Working Through Mutations in a Minibinder for an Acyl Carrier Protein

The target is a putative acyl carrier protein from bacteria, possibly one domain of it, and the binder is a 76-residue minibinder.

Target sequence: MTIEAIVGKVFNLDPWNVTDSSSKDTLAEWDSMGHLSLITSLEEHYKVSLSIADAMEMTSVGKIKAILKGYGISS
Starting design of the binder: SLSPAEERKKRRKLLKWLRELMDMAGPDSPLTQFLRGMKIAIETDPDFIQVVADFFDAAAITLEYVERERKKASGQ

Here is the predicted structure of the unmutated complex.
Amino acid sequence: MTIEAIVGKVFNLDPWNVTDSSSKDTLAEWDSMGHLSLITSLEEHYKVSLSIADAMEMTSVGKIKAILKGYGISS
Amino acid sequence: SLSPAEERKKRRKLLKWLRELMDMAGPDSPLTQFLRGMKIAIETDPDFIQVVADFFDAAAITLEYVERERKKASGQ
């Protein structure tokens, strides 16, 4: 399952409309509760525990991908 | 609206983040006293999940800045 598909599922968006530029600033659905849902969904899917600093830095799809690479996850 | 399972998951995650932030701030910081209050609130009533999530959302820029400054100080 791609990161775009996870983001689309969490925010009820078409994955085709999710890009690396999709962010807390561009998606109204990506609010405080939505961010928490996204973090927990990423942790469940990839079976990782994200530090608070990394989780708070995950403000765009591009940043999520870059941070997950540091956890040994490529997508 | 949150299902009971989603509420438990989110509360557990926020409690973990509160503990991490209290550890960073230290036991004598006024911030730690405030965070302890938030921990009690969320453990008592799941309606505080929204309040605590909003707190972390607002704090994100500050946490990013603090982490960058720590890396500079450590020679990173």

Every structure here is a computed model, and every change in binding was predicted, not measured.

Q: Step 1 changes three residues in the binder's helix 1: Lys9→Phe + Lys10→Leu + Trp17→Thr. How does the starting design, which is the first working design, respond?

A: The trio is predicted to strongly destabilize the complex, so the working design stays as it was. Before the change, binder Lys9 forms a salt bridge with the target's Glu44, Lys10 hydrogen-bonds to its Ser37, and Trp17 covers its Leu36, Ile39, Ile52, Ala55 and Met56. The model of the variant is too uncertain to show what replaces these contacts. One likely factor is that Thr17 is too small to cover the nonpolar patch that Trp17 fills, though the trio was not separated.

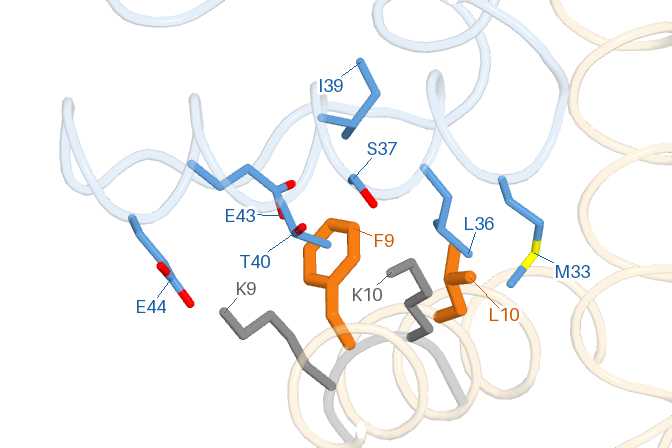
Lys9→Phe and Lys10→Leu laid onto the earlier pose, with the old side chains gray, the new ones orange and target residues blue, including Leu36, Ser37, Thr40 and Glu44. In every panel, a dashed line is a polar contact in that particular model; the text goes by what most predictions agree on, which may be fewer bonds.

Q: Step 2 tries Lys13→Glu in helix 1 with Gln50→Ala + Asp57→Glu in helix 3. What does this mutation set do?

A: It is predicted to destabilize the complex by a large margin, and none of it is kept. In the working design, binder Lys13 forms a salt bridge with the target's Glu43 and lies along Leu36 and Thr40. Gln50 hydrogen-bonds to Ser32, and Asp57 pairs with Lys24. The variant's own contacts cannot be read with confidence. Glu13 would probably repel Glu43, since both are negative, but the other two mutations may also contribute.

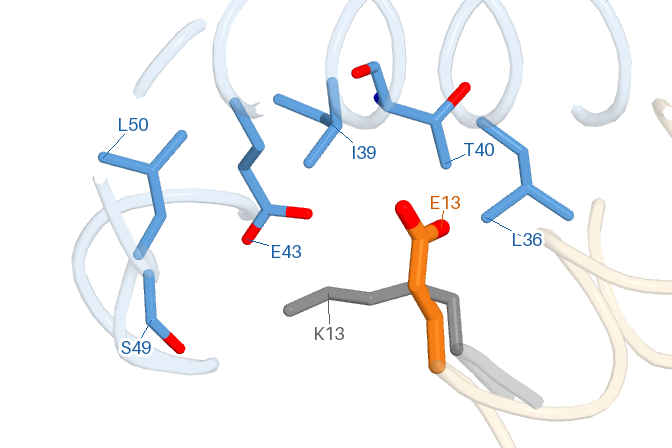
Lys13→Glu laid onto the earlier design's pose, with target residues including Leu36, Thr40 and Glu43.

Q: Step 3 stays in helix 1 with Lys10→Phe + Lys16→Asp + Trp17→Phe. Does the complex tolerate two new aromatic rings and a reversed charge?

A: No: the set is predicted to destabilize the complex strongly, and the working design is unchanged. Lys10 had contacts with the target's Met33, Leu36 and Ser37, and Trp17 had its broad nonpolar patch, while Lys16 only grazed Ser49. The variant yields no dependable binding arrangement. The old contacts do not show which mutation is responsible, so the cause stays open.

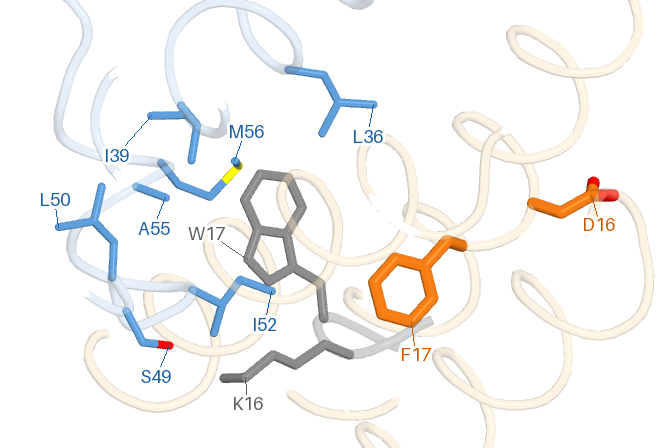
Trp17→Phe and Lys16→Asp laid onto the earlier design's pose, with target residues including Leu36, Ile39, Ser49 and Ile52.

Q: Step 4 combines Leu14→Lys in helix 1 with Ala60→Ser + Glu64→Ile in helix 3. What is the effect?

A: The combination is predicted to destabilize the complex, again by a large amount, and is dropped. Binder Leu14 rests on the target's Leu36, Ala60 sits against Met56, and Glu64 has only a slight contact with Lys63. No reliable pose emerges for the variant. A plausible contributor is Lys14, which would bring a charge to a spot where two leucines meet, but this step cannot isolate it.

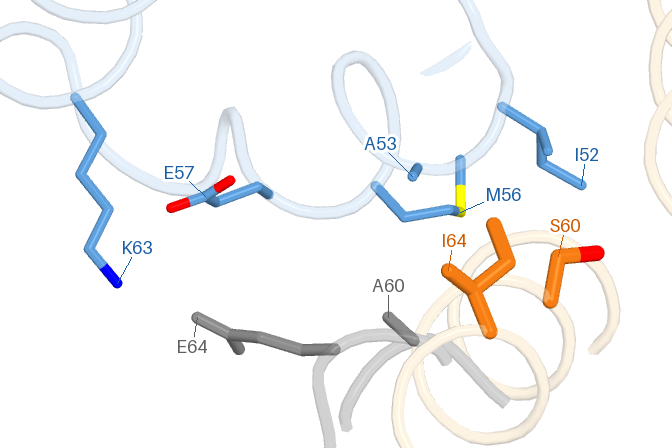
Glu64→Ile and Ala60→Ser laid onto the earlier design's pose, with target residues including Met56 and Lys63.

Q: Step 5 makes one mutation, Leu14→Asp. What does a negative charge do at this position?

A: On its own, it is predicted to strongly destabilize the complex, and Leu14 stays in the working design. The residue it replaces touches one target residue, Leu36, and the variant loses any trustworthy pose. Because nothing else changed, the predicted loss belongs to this mutation. The likely reason is that a charged side chain is a poor partner for the nonpolar Leu36.

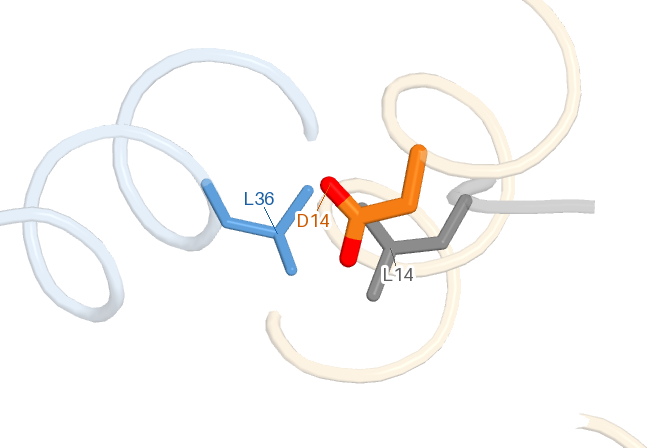
Leu14→Asp laid onto the earlier design's pose, with the target's Leu36.

Q: Step 6 keeps position 14 nonpolar but larger, and reverses two charges: Lys13→Glu + Leu14→Phe + Glu64→Lys. How does it fare?

A: Poorly: this trio too is predicted to destabilize the complex by a wide margin, and it is not carried forward. It removes Lys13's salt bridge with the target's Glu43 and replaces the leucine that meets Leu36. Glu64 had little contact to lose. The new arrangement cannot be trusted in detail. Like charges at Glu13 and Glu43 may again be part of the problem, but the effect of Phe14 cannot be separated out.

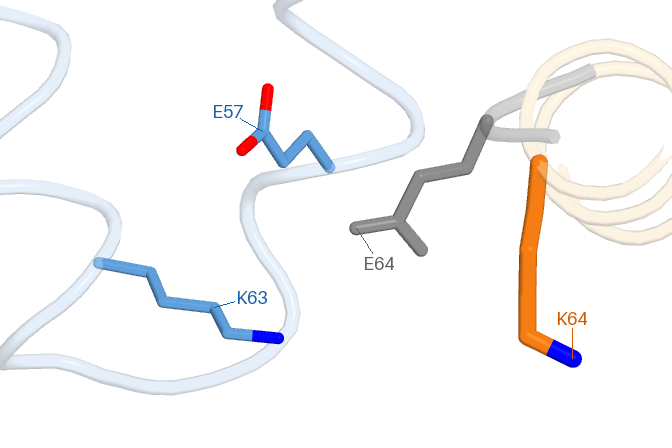
Glu64→Lys laid onto the earlier design's pose, with the target's Glu57 and Lys63.

Q: Step 7 alters three polar residues: Glu20→Val in helix 1, and Gln50→Glu + Asp54→Arg in helix 3. What follows?

A: The three together are predicted to strongly destabilize the complex, so the working design stands. Binder Glu20 hydrogen-bonds to the backbone of the target's Ile52, while Gln50 and Asp54 both hydrogen-bond to Ser32. The variant's model is too unsure to show which of these links survive. All three polar contacts are disturbed at once, and the step cannot say which one matters.

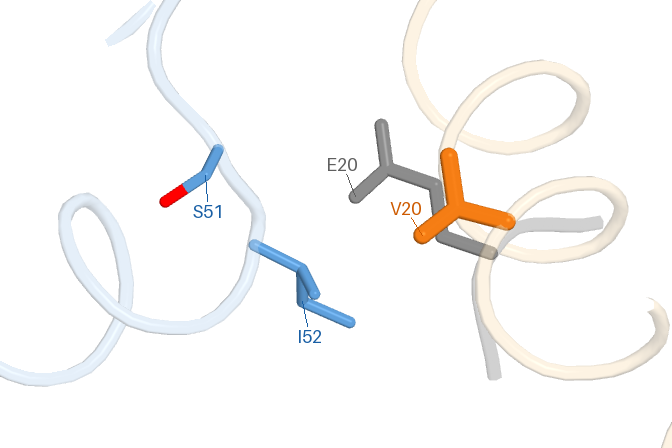
Glu20→Val laid onto the earlier design's pose, with the target's Ser51 and Ile52.

Q: Step 8 is a single mutation in helix 3, Ala53→Met. What does a longer nonpolar side chain do here?

A: It is predicted to stabilize the complex plainly, and Met53 enters the working design. Ala53 touched only the target's Ser32; Met53 keeps that contact and adds His35, Leu36 and Met56. Elsewhere, binder Trp17 gains a hydrogen bond to the backbone of Leu50 and contact with Ser51, while Lys10, Lys13 and Glu20 each lose one contact. The added nonpolar reach toward Leu36 and Met56 probably helps.

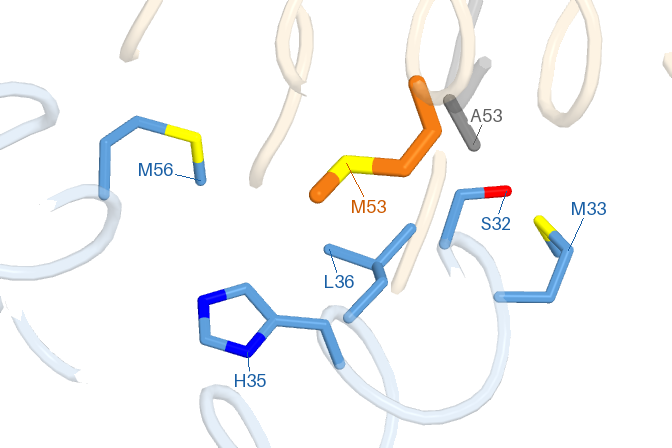
Ala53→Met, with the target's Ser32, Met33, His35, Leu36 and Met56.

Q: Step 9 takes that residue back to alanine along with two other changes: Lys9→Phe + Ile40→Ala + Met53→Ala. What happens?

A: The set is predicted to destabilize the complex strongly, and Met53 stays. Phe9 loses the salt bridge to the target's Glu44 and finds no lasting contact. Ala53 keeps only Ser32, giving up His35, Leu36 and Met56. Ile40, in helix 2, had no steady contact with the target before or after. Lost nonpolar contact at position 53 may contribute, but the size of the drop cannot be assigned to any one mutation.

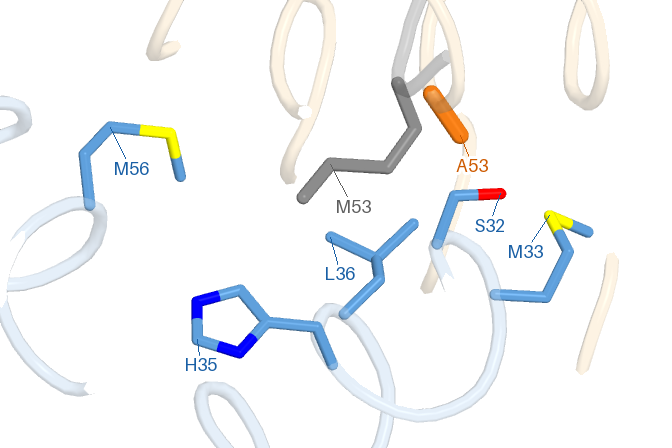
Met53→Ala, with the target's Ser32, Met33, His35, Leu36 and Met56.

Q: Step 10 also returns position 53 to alanine, now with two new acidic residues: Phe34→Glu in helix 2 + Ile49→Asp + Met53→Ala in helix 3. Which way does it go?

A: This trio is predicted to stabilize the complex by a large margin, and all three mutations are carried forward. Position 34 has no steady target contact either way, Asp49 only brushes the Met33 that Ile49 had covered, and Ala53 keeps slight contact with Ser32. Nearby, binder Leu2 and Phe48 now lie against Met33, and Lys10 swaps its hydrogen bond from Ser37 to Thr40. These modest shifts do not explain so large a gain, and the three mutations were never tested apart.

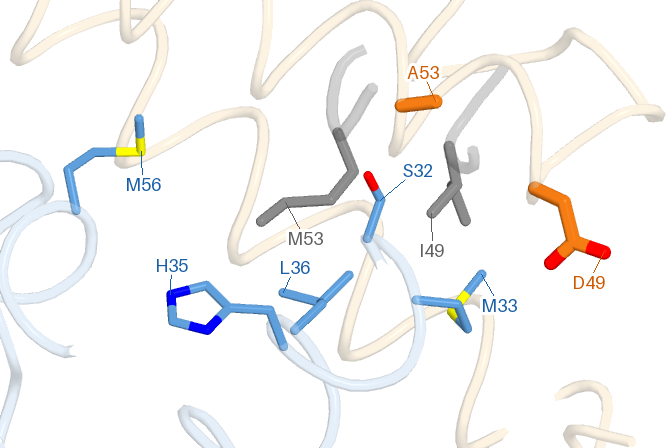
Met53→Ala and Ile49→Asp, with the target's Ser32, Met33, His35, Leu36 and Met56.

Q: Step 11 tests Leu63→Phe, near the far end of the helix 3 contact surface. Does the larger ring change anything?

A: Hardly: the mutation is predicted neither to stabilize nor to destabilize the complex noticeably, so Leu63 stays. Phe63 keeps the contacts with the target's Ala53 and Met56 and adds Ile52. Binder Glu20 also gains contact with Ser51 and Ile52. Both side chains are nonpolar, which probably explains why either one suits this patch.

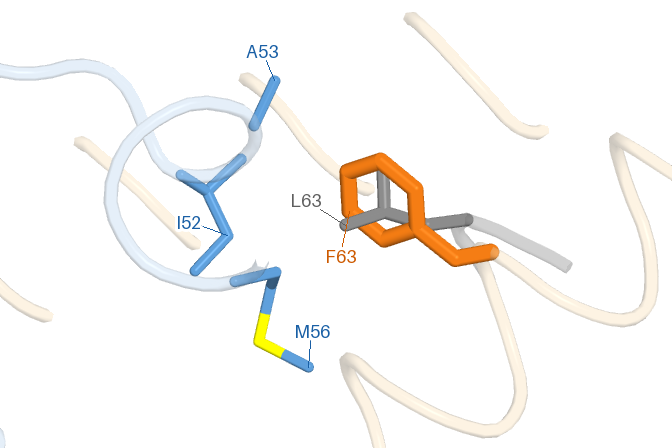
Leu63→Phe, with the target's Ile52, Ala53 and Met56.

Q: Step 12 combines Lys16→Tyr in helix 1 with Phe48→Met + Ala53→Val in helix 3. What is the result?

A: The complex is predicted to be about as stable as before, and the working design does not change. Met48 still covers the target's Met33, as Phe48 did. Tyr16 keeps a faint contact with Ser49, and Val53 one with Ser32. Lys10 trades its hydrogen bond to Thr40 for contact with Met33. The near-even outcome fits a nonpolar residue being kept at position 48.

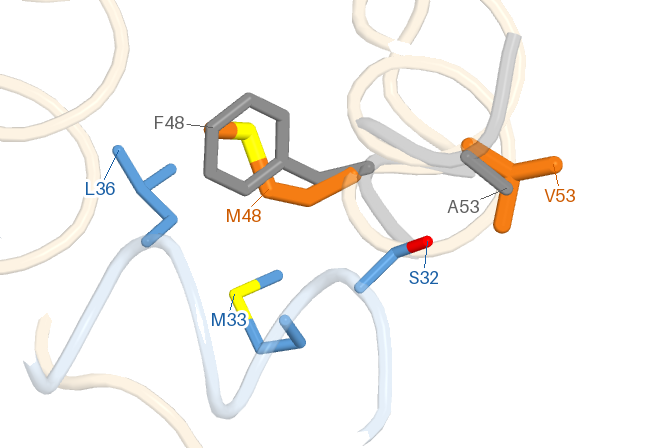
Phe48→Met and Ala53→Val, with the target's Ser32, Met33 and Leu36.

Q: Step 13 makes Glu20→Met + Asp49→Glu + Ala53→Tyr. Can the binder give up the acid at position 20?

A: In this combination the predicted stability barely moves, and the mutations are not adopted. Met20 loses the hydrogen bond to the backbone of the target's Ile52 and only skims that residue. In return, Glu49 gains contact with Met33, Tyr53 sits more firmly on Ser32, and Phe48 reaches Leu36. Lys10 loses Ser37, and Lys13 loses its hydrogen bond to the backbone of Leu50. Gains and losses may roughly cancel.

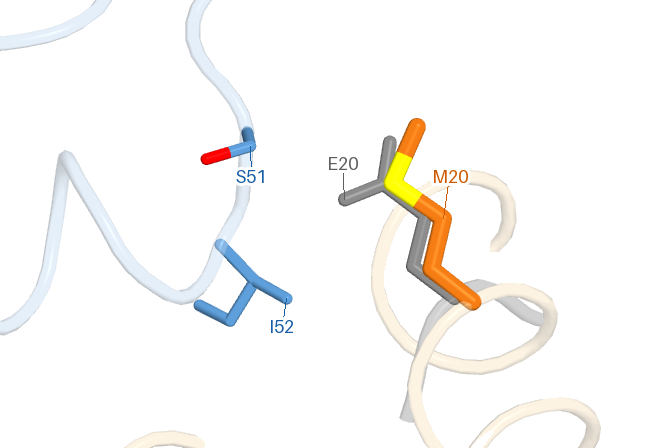
Glu20→Met, with the target's Ser51 and Ile52.

Q: Step 14 brings together Trp17→Glu + Phe56→Leu + Leu63→Phe. What does this do to the nonpolar surface?

A: The set is predicted to destabilize the complex strongly, and it is rejected. In the working design, binder Trp17 covers the target's Leu36, Ile39, Ser51, Ile52 and Ala55 and hydrogen-bonds to the backbone of Leu50, while Phe56 lies against Ser32, His35, Leu36 and Met56. The variant has no dependable pose. Leu63→Phe was nearly neutral alone, so suspicion falls on the other two. A charged Glu17 is an unlikely match for this mostly nonpolar patch, though Phe56→Leu is not ruled out.

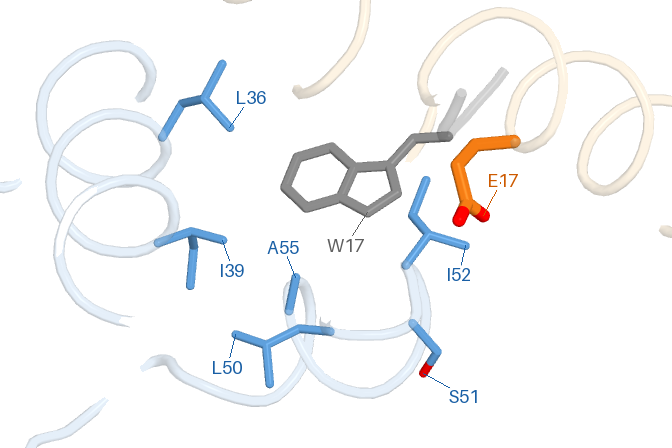
Trp17→Glu, with target residues including Leu36, Ile39, Leu50, Ile52 and Ala55.

Q: Step 15 makes the single mutation Ala60→Lys in helix 3. Does a long, charged side chain disturb the interface?

A: It is predicted to leave the stability of the complex about the same, and Ala60 is retained. Both residues have only marginal contact with the target's Met56. The side chain probably matters little because it takes so small a part in binding.

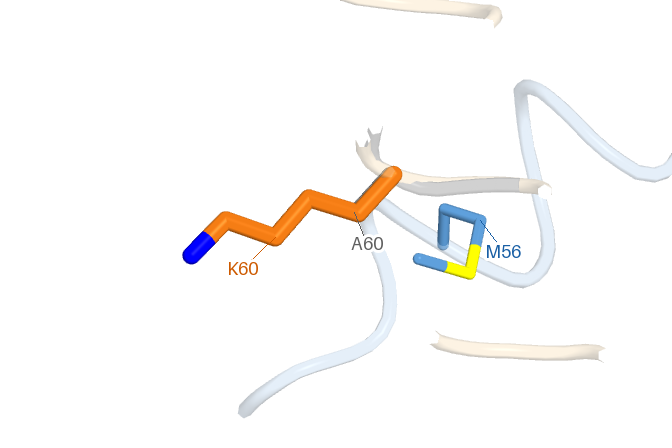
Ala60→Lys, with the target's Met56.

Q: Step 16 pairs two conservative mutations with a distant one: Trp17→Phe + Phe48→Leu + Lys72→Ala. What changes?

A: Very little is predicted to change in stability, and the working design is kept. Phe17 still covers the target's Ile39, Ile52 and Ala55, but loses Leu36, Ser51 and the hydrogen bond to the backbone of Leu50. Leu48 holds on to Met33, and position 72 has no steady target contact in either form. Phe17 probably retains enough nonpolar surface to serve here.

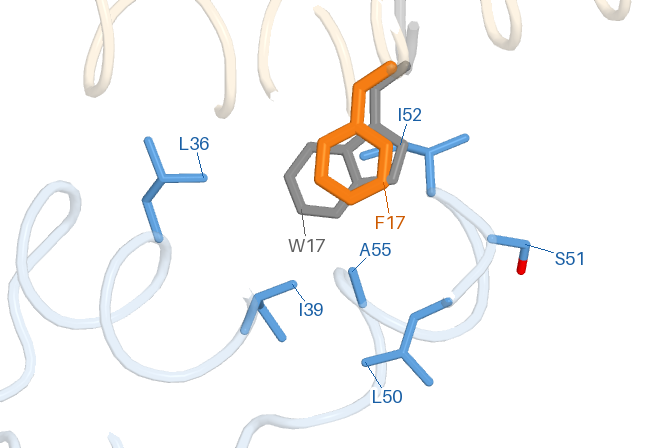
Trp17→Phe, with target residues including Leu36, Ile39, Leu50, Ile52 and Ala55.

Q: Step 17 replaces one charged residue with an aromatic one, Lys10→Tyr. Is the positive charge needed?

A: Apparently not, since the complex is predicted to be about equally stable; Lys10 nevertheless stays. Tyr10 keeps the target's Leu36 and gains Met33 and contact with Thr40, but loses Ser37 and the hydrogen bond to Thr40. Lys13 also loses contact with Glu43 and its hydrogen bond to the backbone of Leu50. New contact through the ring may offset the lost polar links.

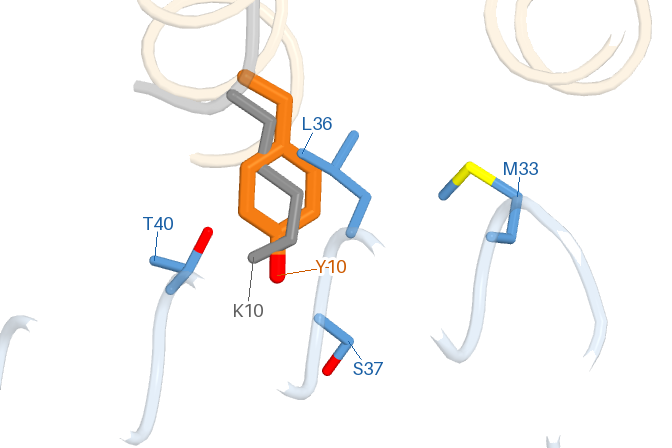
Lys10→Tyr, with the target's Met33, Leu36, Ser37 and Thr40.

Q: Step 18 tries Lys9→Ile + Ala53→Tyr + Phe55→Ile. Can the interface absorb all three?

A: Yes, as far as the model shows: there is no clear predicted change in stability, and the working design remains. Ile9 loses the salt bridge with the target's Glu44, and Ile55 loses contact with Ile52. Tyr53 gains firmer contact with Ser32, and the neighboring Phe56 takes up contact with Ile52. That replacement may soften the loss at position 55.

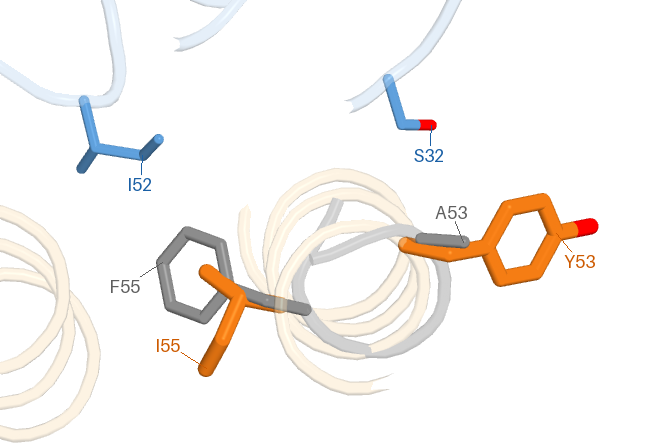
Ala53→Tyr and Phe55→Ile, with the target's Ser32 and Ile52.

Q: Step 19 reverses a charge with Glu20→Arg. How much does the Glu20 hydrogen bond matter?

A: Not much, by this prediction: stability stays about the same, and Glu20 is kept. Arg20 has no steady contact with the target, so the hydrogen bond to the backbone of Ile52 is gone. Lys13's hydrogen bond to the backbone of Leu50 disappears as well. Neither link seems essential while the rest of the interface holds.

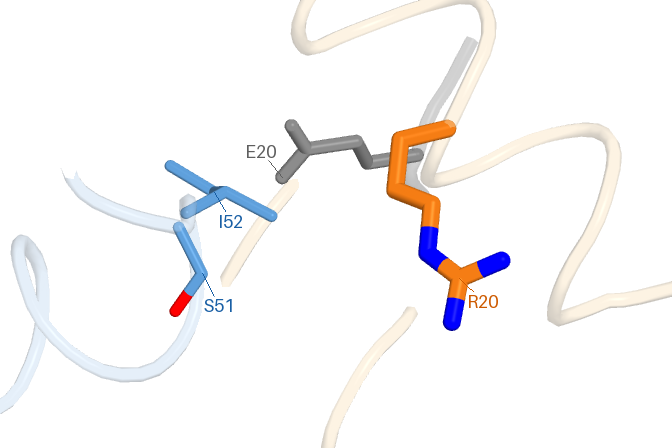
Glu20→Arg, with the target's Ser51 and Ile52.

The best design overall is the one from step 10. It differs from the starting design only by Phe34→Glu and Ile49→Asp, since position 53 is alanine again, and it is predicted to be far more stable in complex with the target.

Final design of the binder: SLSPAEERKKRRKLLKWLRELMDMAGPDSPLTQELRGMKIAIETDPDFDQVVADFFDAAAITLEYVERERKKASGQ

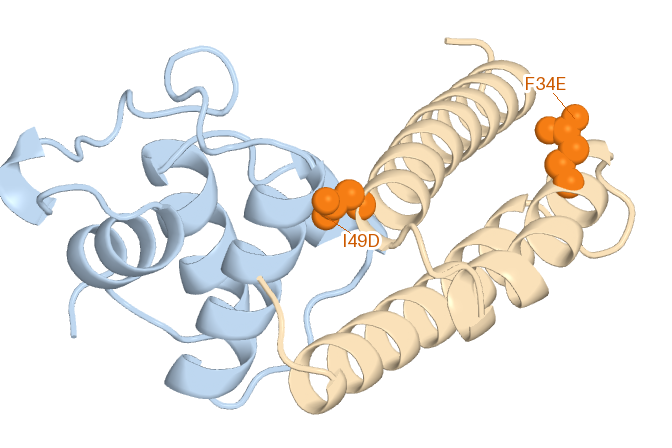
The whole final complex, with the target pale blue, the binder pale orange, and the side chains that differ from the start shown as orange spheres.

What does this target want from a binder? The predictions favor a nonpolar core ringed by a few well-placed charges. Leu14 should stay nonpolar: it meets the target's Leu36, and aspartate there is harmful on its own. Leucine is the safe choice, as phenylalanine appeared only in a failing combination. Position 17 favors a large aromatic side chain against Leu36, Ile39, Ile52 and Ala55. Tryptophan serves well and phenylalanine can substitute, while threonine and glutamate appeared only in strongly destabilized sets.

In helix 3, Phe48, Val52, Phe55, Phe56, Ala59 and Leu63 extend the nonpolar surface. Position 48 accepts methionine or leucine within combinations, and position 63 accepts phenylalanine. Lys13 is worth keeping opposite Glu43, because both sets with glutamate there fail, although neither isolates it. The polar contacts of Lys9, Lys10 and Glu20 look more replaceable in the final design.

Above all, avoid putting a charge against Leu36 at position 14, and be wary of acids at positions 13 and 17. Acids at positions 34 and 49 came with the largest predicted gain, but their separate contributions, and the reason for that gain, remain unknown.